# Designing a two-helix binder against an NTF2 family protein

The target is a nuclear transport factor 2 family protein from the *Streptomyces griseus* group.

Target sequence: MDPEVAPDTEPAPSLAELAARLVALTARVTELEDELAVRRLIASYGPAVDSGDAAAAGALWTQDAVYDMDVGVLHGSAGISNMVLGTTHQEIIGGGSAHNIGPALIEVEGGRATAVTYSQIFRGDGDSGFYVWRIAANRWELVRNESGWRIAGRLTRLLDGREEAREILGGAVR

Starting binder sequence: MTREEKIYEILDELSDVERDLLGWKERADRASGPNGATPAEYAHFRALMDRVAALREASNKLLQ

A model of the two together, with the target as the first chain:
């Protein structure tokens, strides 16, 4: 008579356990979906402004968004659209430009996200070449609403040796 | 189908979606440049988002 080998089976999960698994998996899938959507939203800024599509550019932002730059502040979707239509921006894209956004370090929590990126603006030099005009650190604030993810805030500071831009970058890795 | 059987079906679908989204994240992490997806790849991503919305709705109805 031999001790029976213990069965290697687990009892079937209860309905409560199955419901908990469904909630947990739904949350993981939602978080992945949100991270990918936020990544695409951030990546869309350059193409929108470089194509000169003021409506598309403005639509990336919330109505009350704040874009805080070294050179000034833009307010809301309307502020972004007006910047794209403005003479300064039109001259920049007319001479050739790329607003490049580097890879995003993203944190999502519910219907909100924060992100940190490098960015560069490349401009044509008038002779088939290009140069790096600006290099910056960016902190993004993003929110999900009924229409999807939108940019609620962007803080951009030039990486020109001043500490503020370096603090933006350091915050992402801490 | 019983409620339990419906939950298992949604769990299977969500697991498949999670695997595909993780693949998308890995590709995005390796991409250089601001937008690495082709139009065909983006269509696949949009389809996954539609599946997530449908599965979320089905899950909510089952857990009311």
């Amino acid at each position: 008579m031999d001790p029976e080998v213990a069965p290697d089976t687990e009892p079937a999960p209860s309905l409560a356990e199955l419901a908990a698994r469904l909630v947990a998996l739904t949350a993981r899938v939602t978080e992945l979906e949100d991270e990918l959507a936020v990544r695409r939203l951030i990546a869309s800024y350059g193409p929108a402004v470089d194509s000169g599509d003021a409506a598309a550019a403005g639509a990336l932002w919330t109505q009350d968004a704040v874009y805080d730059m070294d050179v000034g502040v833009l307010h809301g979707s309307a502020g972004i659209s007006n910047m794209v239509l403005g003479t300064t921006h039109q001259e920049i894209i007319g001479g050739g430009s790329a607003h490049n956004i580097g890879p995003a370090l993203i944190e999502v929590e519910g219907g909100r996200a924060t992100a940190v990126t490098y960015s560069q603006i490349f401009r044509g030099d008038g002779d088939s070449g290009f140069y790096v005009w600006r290099i910056a650190a960016n902190r993004w604030e993003l929110v999900r609403n009924e229409s999807g993810w939108r940019i609620a805030g962007r803080l951009t500071r030039l990486l020109d040796g001043r500490e503020e831009a370096r603090e933006i970058l350091g915050g992402a890795v801490r | 189908m019983t409620r339990e059987e419906k939950i298992y079906e949604i769990l299977d679908e969500l697991s498949d979606v999670e695997r595909d989204l993780l693949g998308w994240k890995e590709r995005a992490d390796r991409a250089s440049g601001p937008n690495g997806a082709t139009p065909a790849e983006y269509a696949h991503f949009r389809a996954l988002m539609d599946r997530v919305a449908a599965l979320r709705e089905a899950s909510n109805k089952l857990l009311q």

All structures and all binding outcomes below were computed by a model, not measured, so whether any of these designs really binds is unknown.

## Charged and greasy positions along helix 1

The first mutant carried K25L + N35E. The predicted effect was strongly negative, and the starting design remained the working design. Binder K25, on helix 1, had formed a salt bridge with target E35 while lying near the like-charged target R39. Binder N35, in the loop between the helices, had no steady contact with the target. Leucine has no charge to offer E35, which probably contributed to the loss. The mutant's own interface was not modelled reliably enough to read new contacts, and N35E was not tested separately.

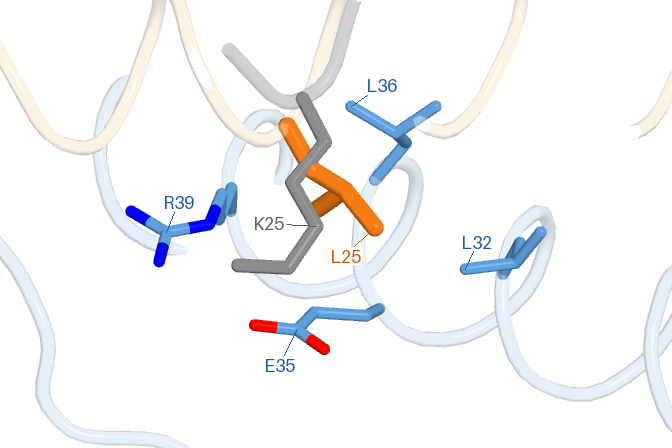
K25L on the binder, with the old side chain in gray, the new one in orange, and target residues L32, E35, L36 and R39 in blue. Dashes in these pictures mark polar contacts in a single prediction; the description keeps to bonds found in a majority of the models.

The next mutant, L14D + D29K, was predicted to impair binding severely and was not carried forward. In the working design, L14 sat in the middle of helix 1 against target L25, T26 and V29, and D29, near the helix's end, paired with target R39. Charge is the likely problem at both positions: aspartate is poorly suited to a largely nonpolar pocket, and lysine repels arginine. The new contacts could not be trusted, so the share of each substitution is unknown.

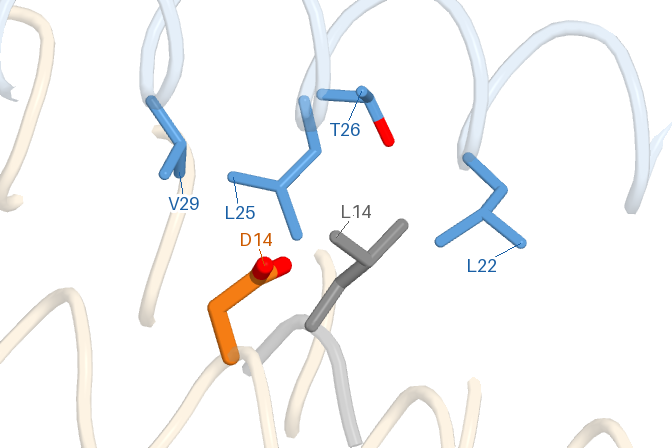
L14D on the binder, beside target residues L22, L25, T26 and V29.

E18K + A28I came next. Predicted affinity decreased by a wide margin, and the working design did not change. Binder E18 had made a salt bridge with target R28 and also lain against target V29; binder A28 had rested on target R39. Lysine reverses the charge opposite R28, so repulsion there is a plausible cause. The model gave no dependable placement for the mutant, and the effect of the larger, nonpolar I28 could not be separated out.

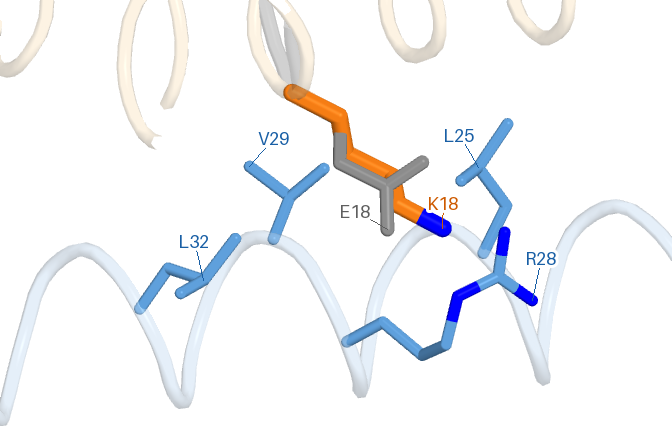
E18K, with the mutant laid onto the working design's pose, near target residues L25, R28, V29 and L32.

A second mutant at the same pair of positions carried E18D + A28R. The modelled interface again deteriorated sharply, and the substitutions were dropped. Aspartate keeps the negative charge of E18 but is shorter, while arginine at binder position 28 adds a positive charge where alanine had met target R39. Like-charge repulsion at that second site may explain part of the result. With no reliable contacts for the mutant, a cost from shortening E18 remained possible too.

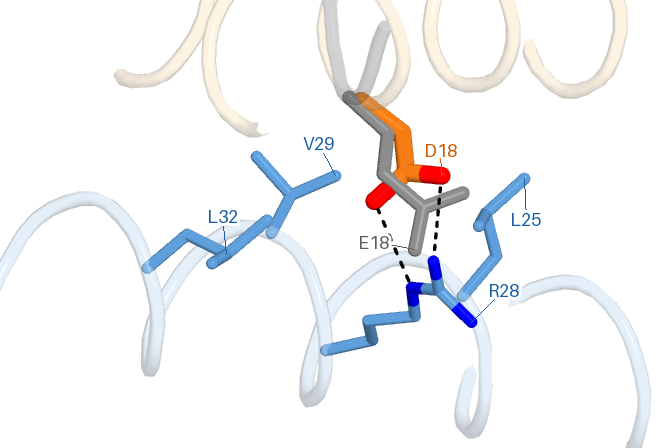
E18D on the binder, with target residues L25, R28, V29 and L32.

## Helix 2 and the nonpolar seam

P34G + R56L + S59A moved attention to the loop and helix 2. It was predicted to impair binding by a large amount, so the working design was kept. P34 had no steady target contact. R56 had hydrogen-bonded to target T30 and formed a salt bridge with target E33, and S59 had lain against target L22. Leucine cannot replace the charge of R56, a probable reason for the decline. The mutant's contacts were too uncertain to show what P34G or S59A added.

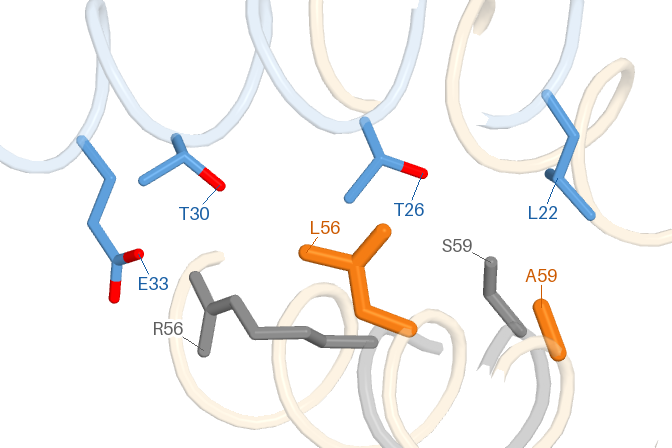
R56L and S59A, with the mutant laid onto the working design's pose, near target residues L22, T26, T30 and E33.

I7L + F45L + L63V exchanged nonpolar side chains for other nonpolar ones. The predicted effect was nonetheless negative, though less severe than in the mutants above, and nothing was carried forward. I7 on helix 1 had touched target L18 and L22; on helix 2, F45 had met target L36, and L63 had met target A19 and L22. Polarity was preserved throughout, so changes in size or shape are the likelier cause. No trustworthy contacts were available to say which position mattered.

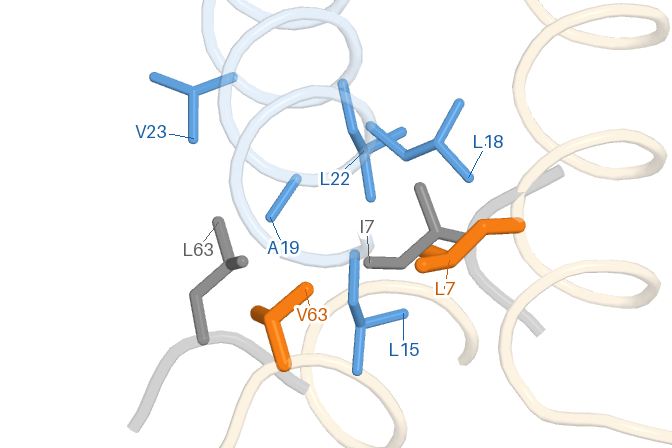
I7L and L63V on the binder, with target residues L15, L18, A19, L22 and V23.

Three helix 1 positions changed together in I7L + L14I + W24I. Predicted affinity decreased greatly, and the working design stood. I7 had contacted target L18 and L22, L14 had contacted target L25, T26 and V29, and W24 had covered target L36. Isoleucine is much smaller than tryptophan and lacks its aromatic ring, so weaker coverage of L36 is one possible reason. The mutant's interface was not resolved with confidence, and the three substitutions could not be ranked.

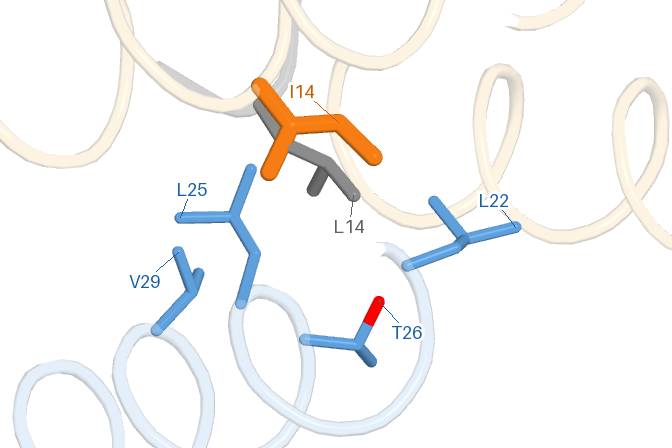
L14I on the binder, beside target residues L22, L25, T26 and V29.

The following mutant combined E4K + L21I + W24R. It, too, was predicted to impair binding, by a plain rather than extreme amount, and was set aside. E4 had lain against target L15 and L18, L21 against target L32 and L36, and W24 against target L36. Arginine brings a charge to a spot where tryptophan had met a leucine, which may have been costly. The new contacts were unclear, leaving the roles of E4K and L21I open.

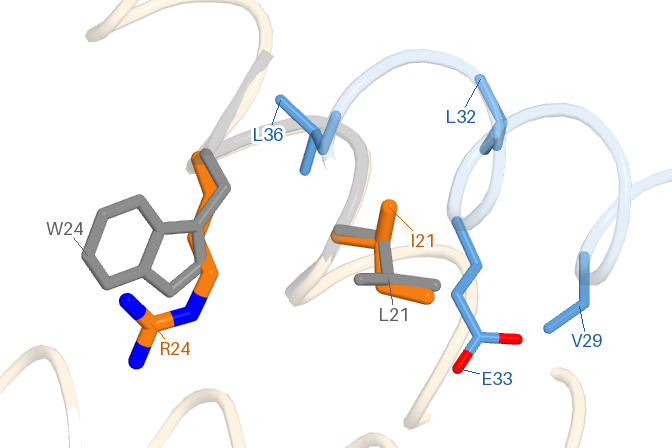
L21I and W24R on the binder, with target residues V29, L32, E33 and L36.

## The surroundings of target L36 and R39

A28M + F45L altered one residue on each helix. The modelled interface improved, and both substitutions entered the working design. Where A28 had touched only target R39, M28 reached both R39 and target L36. L45 made a lighter contact with L36 than F45 had, and the unchanged M49 gained a contact with target A37. Methionine's longer nonpolar side chain may have helped by covering L36, but F45L was present as well, so the gain belongs to the pair.

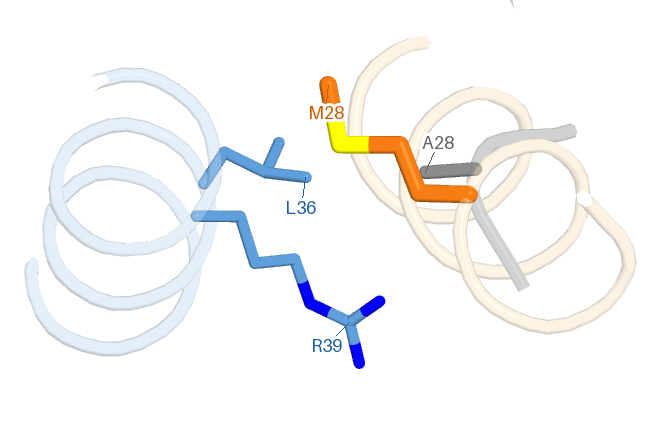
A28M on the binder, with target residues L36 and R39.

Y8R + D20E + R56K was then built on that design. It was predicted to improve binding, and all three substitutions were kept. R8 still lay against target L18, as Y8 had, and position 20 remained without steady target contact. K56 preserved everything R56 had done: contact with target T26, a hydrogen bond to T30 and a salt bridge with E33. Binder E18 gained a contact with target L25. These small differences do not explain the improvement, although they do show that lysine can fill the positively charged role at position 56.

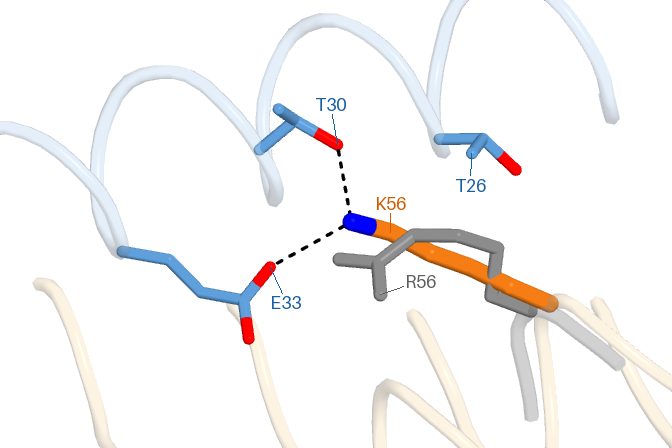
R56K on the binder, with target residues T26, T30 and E33.

## E18 and the neighboring contacts

E18D returned, this time as part of E18D + Y42V + R46K. The predicted effect was strongly negative, and the working design was unchanged. D18 kept its salt bridge with target R28 and its contact with target L25, but no longer touched V29. On helix 2, V42 only grazed target R40, where Y42 had packed firmly; K46 no longer sat near that like-charged arginine. Elsewhere, L22 lost target L32 and K56 lost target T26, while M49 gained L36. The smaller side chains at positions 18 and 42 may have weakened the fit, but the mutant does not separate them.

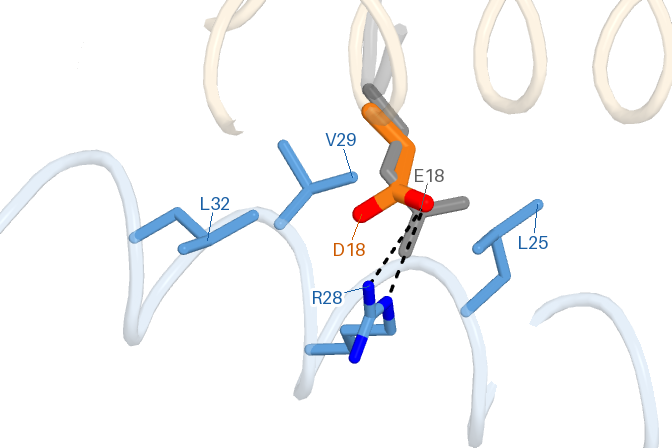
E18D on the binder, with target residues L25, R28, V29 and L32.

L11I + S15M changed two neighboring turns of helix 1. Predicted affinity was essentially unchanged, and the working design was retained. I11 held on to target L22 and L25 but gave up R21, which L11 had touched. M15 made a proper contact with target L25, where S15 had only brushed it, while E18 lost its own contact with that leucine. The new nonpolar contact may have been offset by those losses, which would fit a neutral result.

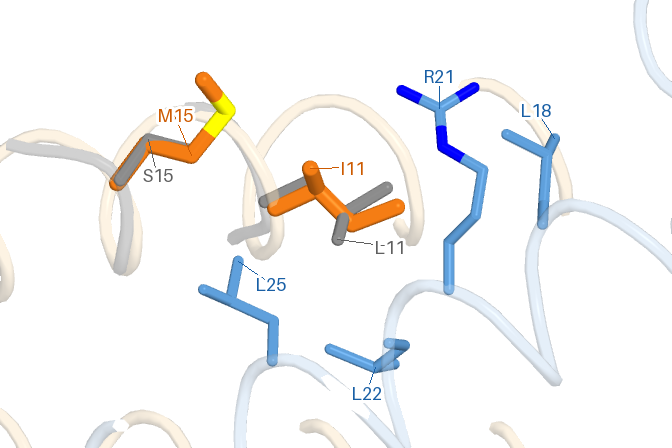
L11I and S15M on the binder, with target residues L18, R21, L22 and L25.

## The two ends of the interface

R8Y + L63I restored the original tyrosine at position 8 and altered the far end of helix 2. The modelled interface deteriorated, so R8 and L63 stayed. Y8 contacted target L18 just as R8 had. I63 kept target A19 but lost L22, and L14 lost its contact with target V29. The different shape of isoleucine may have cost the L22 contact, yet the return to tyrosine could also have contributed.

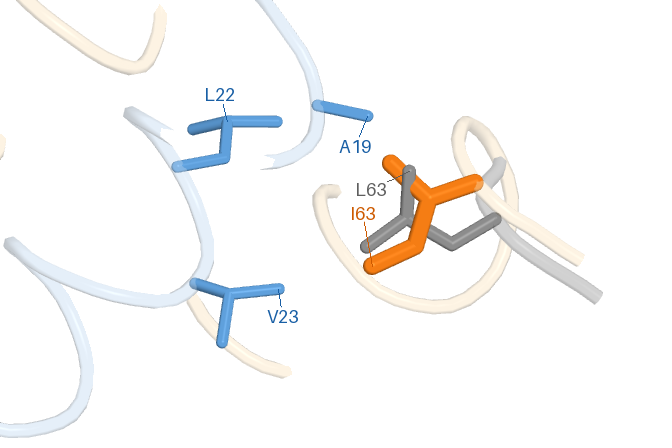
L63I on the binder, with target residues A19, L22 and V23.

E4P + M28A + A37I touched both ends of helix 1 and the binder's loop. It was predicted to impair binding, and none of it was adopted. P4 made only slight contact with target L15 and L18, whereas E4 had packed against L18. A28 still met target R39 but lost the L36 contact made by M28, and binder position 37 had no steady target contact either way. Alanine's smaller size accounts for the lost reach at position 28, though not necessarily for the whole decline.

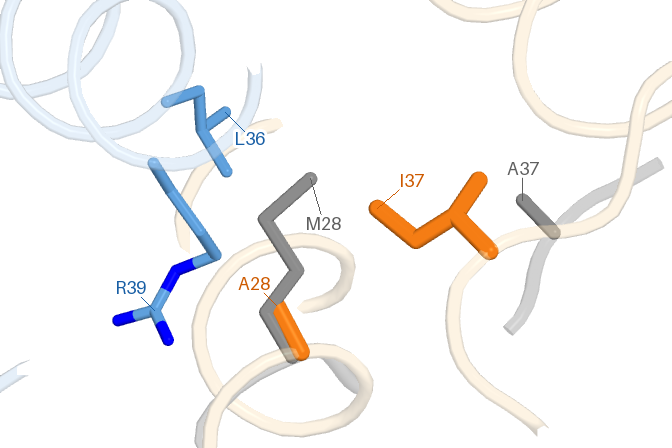
M28A and A37I on the binder, with target residues L36 and R39.

Two charge changes made up R3E + L11K. Predicted affinity decreased sharply, and the working design remained in place. R3 had lain against target L15, near the start of helix 1, and L11 against target R21, L22 and L25. Lysine would put a positive charge among leucines and beside an arginine, a likely source of trouble. No contacts could be assigned reliably in the mutant, so any cost of R3E is unresolved.

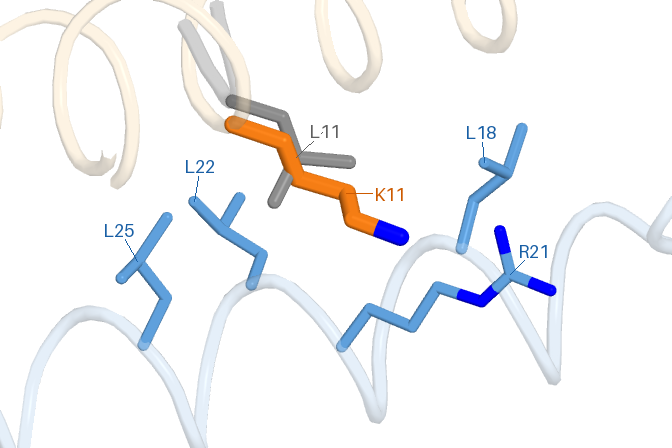
L11K, with the mutant laid onto the working design's pose, near target residues L18, R21, L22 and L25.

R3Y + L22F + D29Y introduced three aromatic residues on helix 1. The predicted effect was negative, and the substitutions were rejected. Y3 kept the contact with target L15, but F22 barely reached target L32, which L22 had covered. Y29 still lay against target R39 but could no longer form the salt bridge that D29 had made. Losing that charge pairing is a plausible reason for the decline, even though M49 gained target L36 and K25 was no longer close to the like-charged R39.

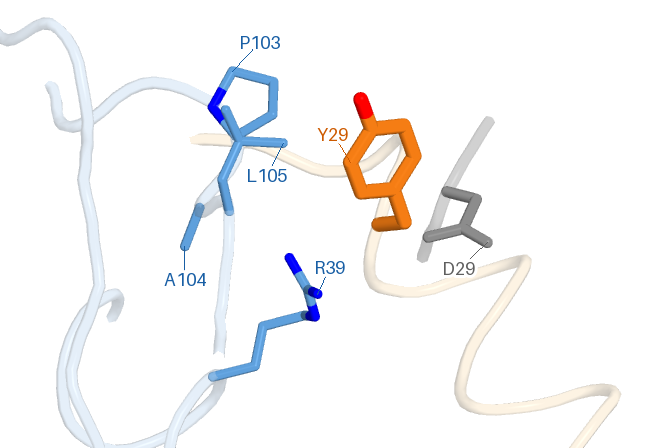
D29Y on the binder, with target residues R39, P103, A104 and L105.

E18Q + L63Y tested a neutral side chain at position 18 alongside a larger one at position 63. Predicted binding was impaired, and the working design kept E18 and L63. Q18 still touched target V29 but lost L25 and the salt bridge with target R28. Y63 kept target A19 and lost L22. Glutamine is close to glutamate in size but uncharged, so the missing charge probably mattered; L63Y may have added to the loss.

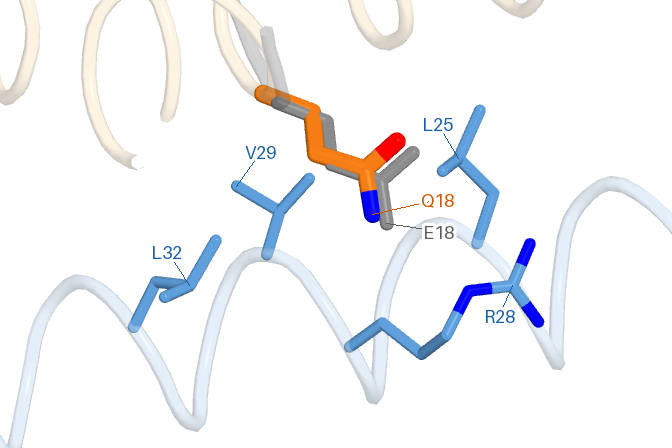
E18Q on the binder, with target residues L25, R28, V29 and L32.

## Positions away from the target

G23A + N35G + E41D changed residues on helix 1, in the loop and on helix 2. The modelled interface improved, and all three substitutions were carried forward. None of these positions had steady target contact before or after. Around them, L14 gained target T26, while K25 and L45 both gained target L36; E18 lost L25, and M28 lost both L36 and R39. These mixed shifts do not settle the cause. Alanine favors a helix more than glycine does, so G23A may have steadied helix 1, but it was never tested alone.

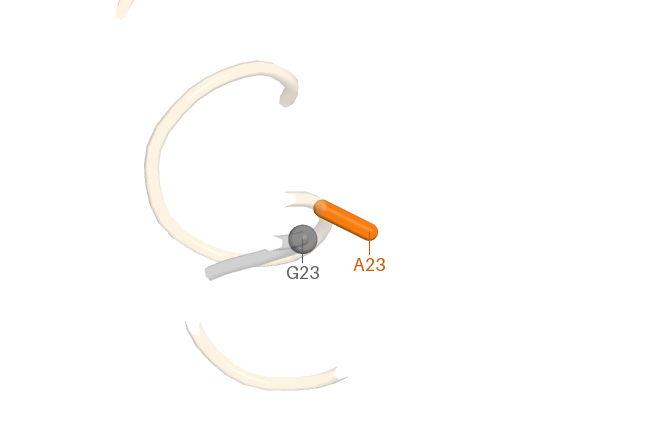
G23A on the binder, at a position with no target residue close enough to be drawn.

## The overall best design

The best design overall was this latest working design, which combined Y8R, D20E, G23A, A28M, N35G, E41D, F45L and R56K. Its predicted affinity was far higher than that of the starting design, and its interface was modelled with confidence.

Final binder sequence: MTREEKIREILDELSDVERELLAWKERMDRASGPGGATPADYAHLRALMDRVAALKEASNKLLQ

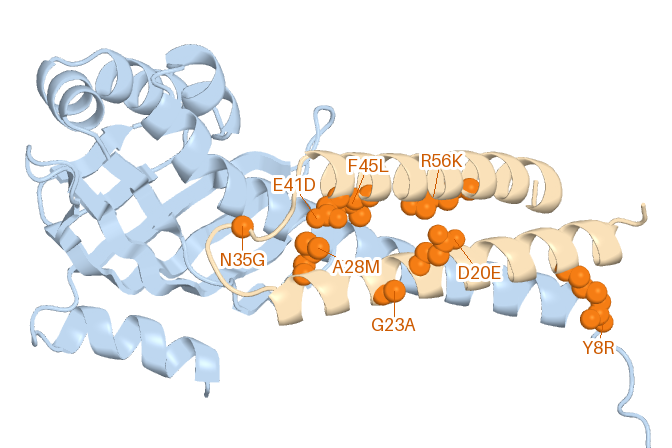
The whole final complex, with the target in pale blue, the binder in pale orange, and the side chains that differ from the start shown as orange spheres.

## What this target wants from a binder

The predictions favor a nonpolar stripe on helix 1 that follows the target's leucines. Binder I7, I10, L11, L14, L21, L22 and W24 supply it. Charge looks risky here: the mutants with L14D, L11K or W24R were all predicted to be worse, though each carried other substitutions. Nonpolar replacements are not automatically safe, as the mutants with I7L showed. L11I, paired with S15M, was tolerated.

Around that stripe, charges should complement the target. Position 18 favors glutamate opposite target R28; every mutant that replaced it, with lysine, aspartate or glutamine, was predicted to be worse. Position 25 suits a positive charge for target E35, and position 29 a negative one for target R39. At position 56, a positive side chain can serve target T30 and E33: lysine kept those contacts in an improved mutant, while leucine appeared in a much poorer one.

On helix 2, L63 is best left alone on present evidence, since valine, isoleucine and tyrosine all appeared in weaker mutants. Y42 also seems worth keeping, with less certainty. F45L appeared in both a weaker and a stronger mutant, so its value depends on context or on its partners.

Two cautions remain. M28 arrived with an improvement, yet its target contacts were absent from the final design, so contact alone does not explain its value. And the gain from G23A + N35G + E41D suggests that residues away from the target deserve attention too, even when the reason for their effect is unclear.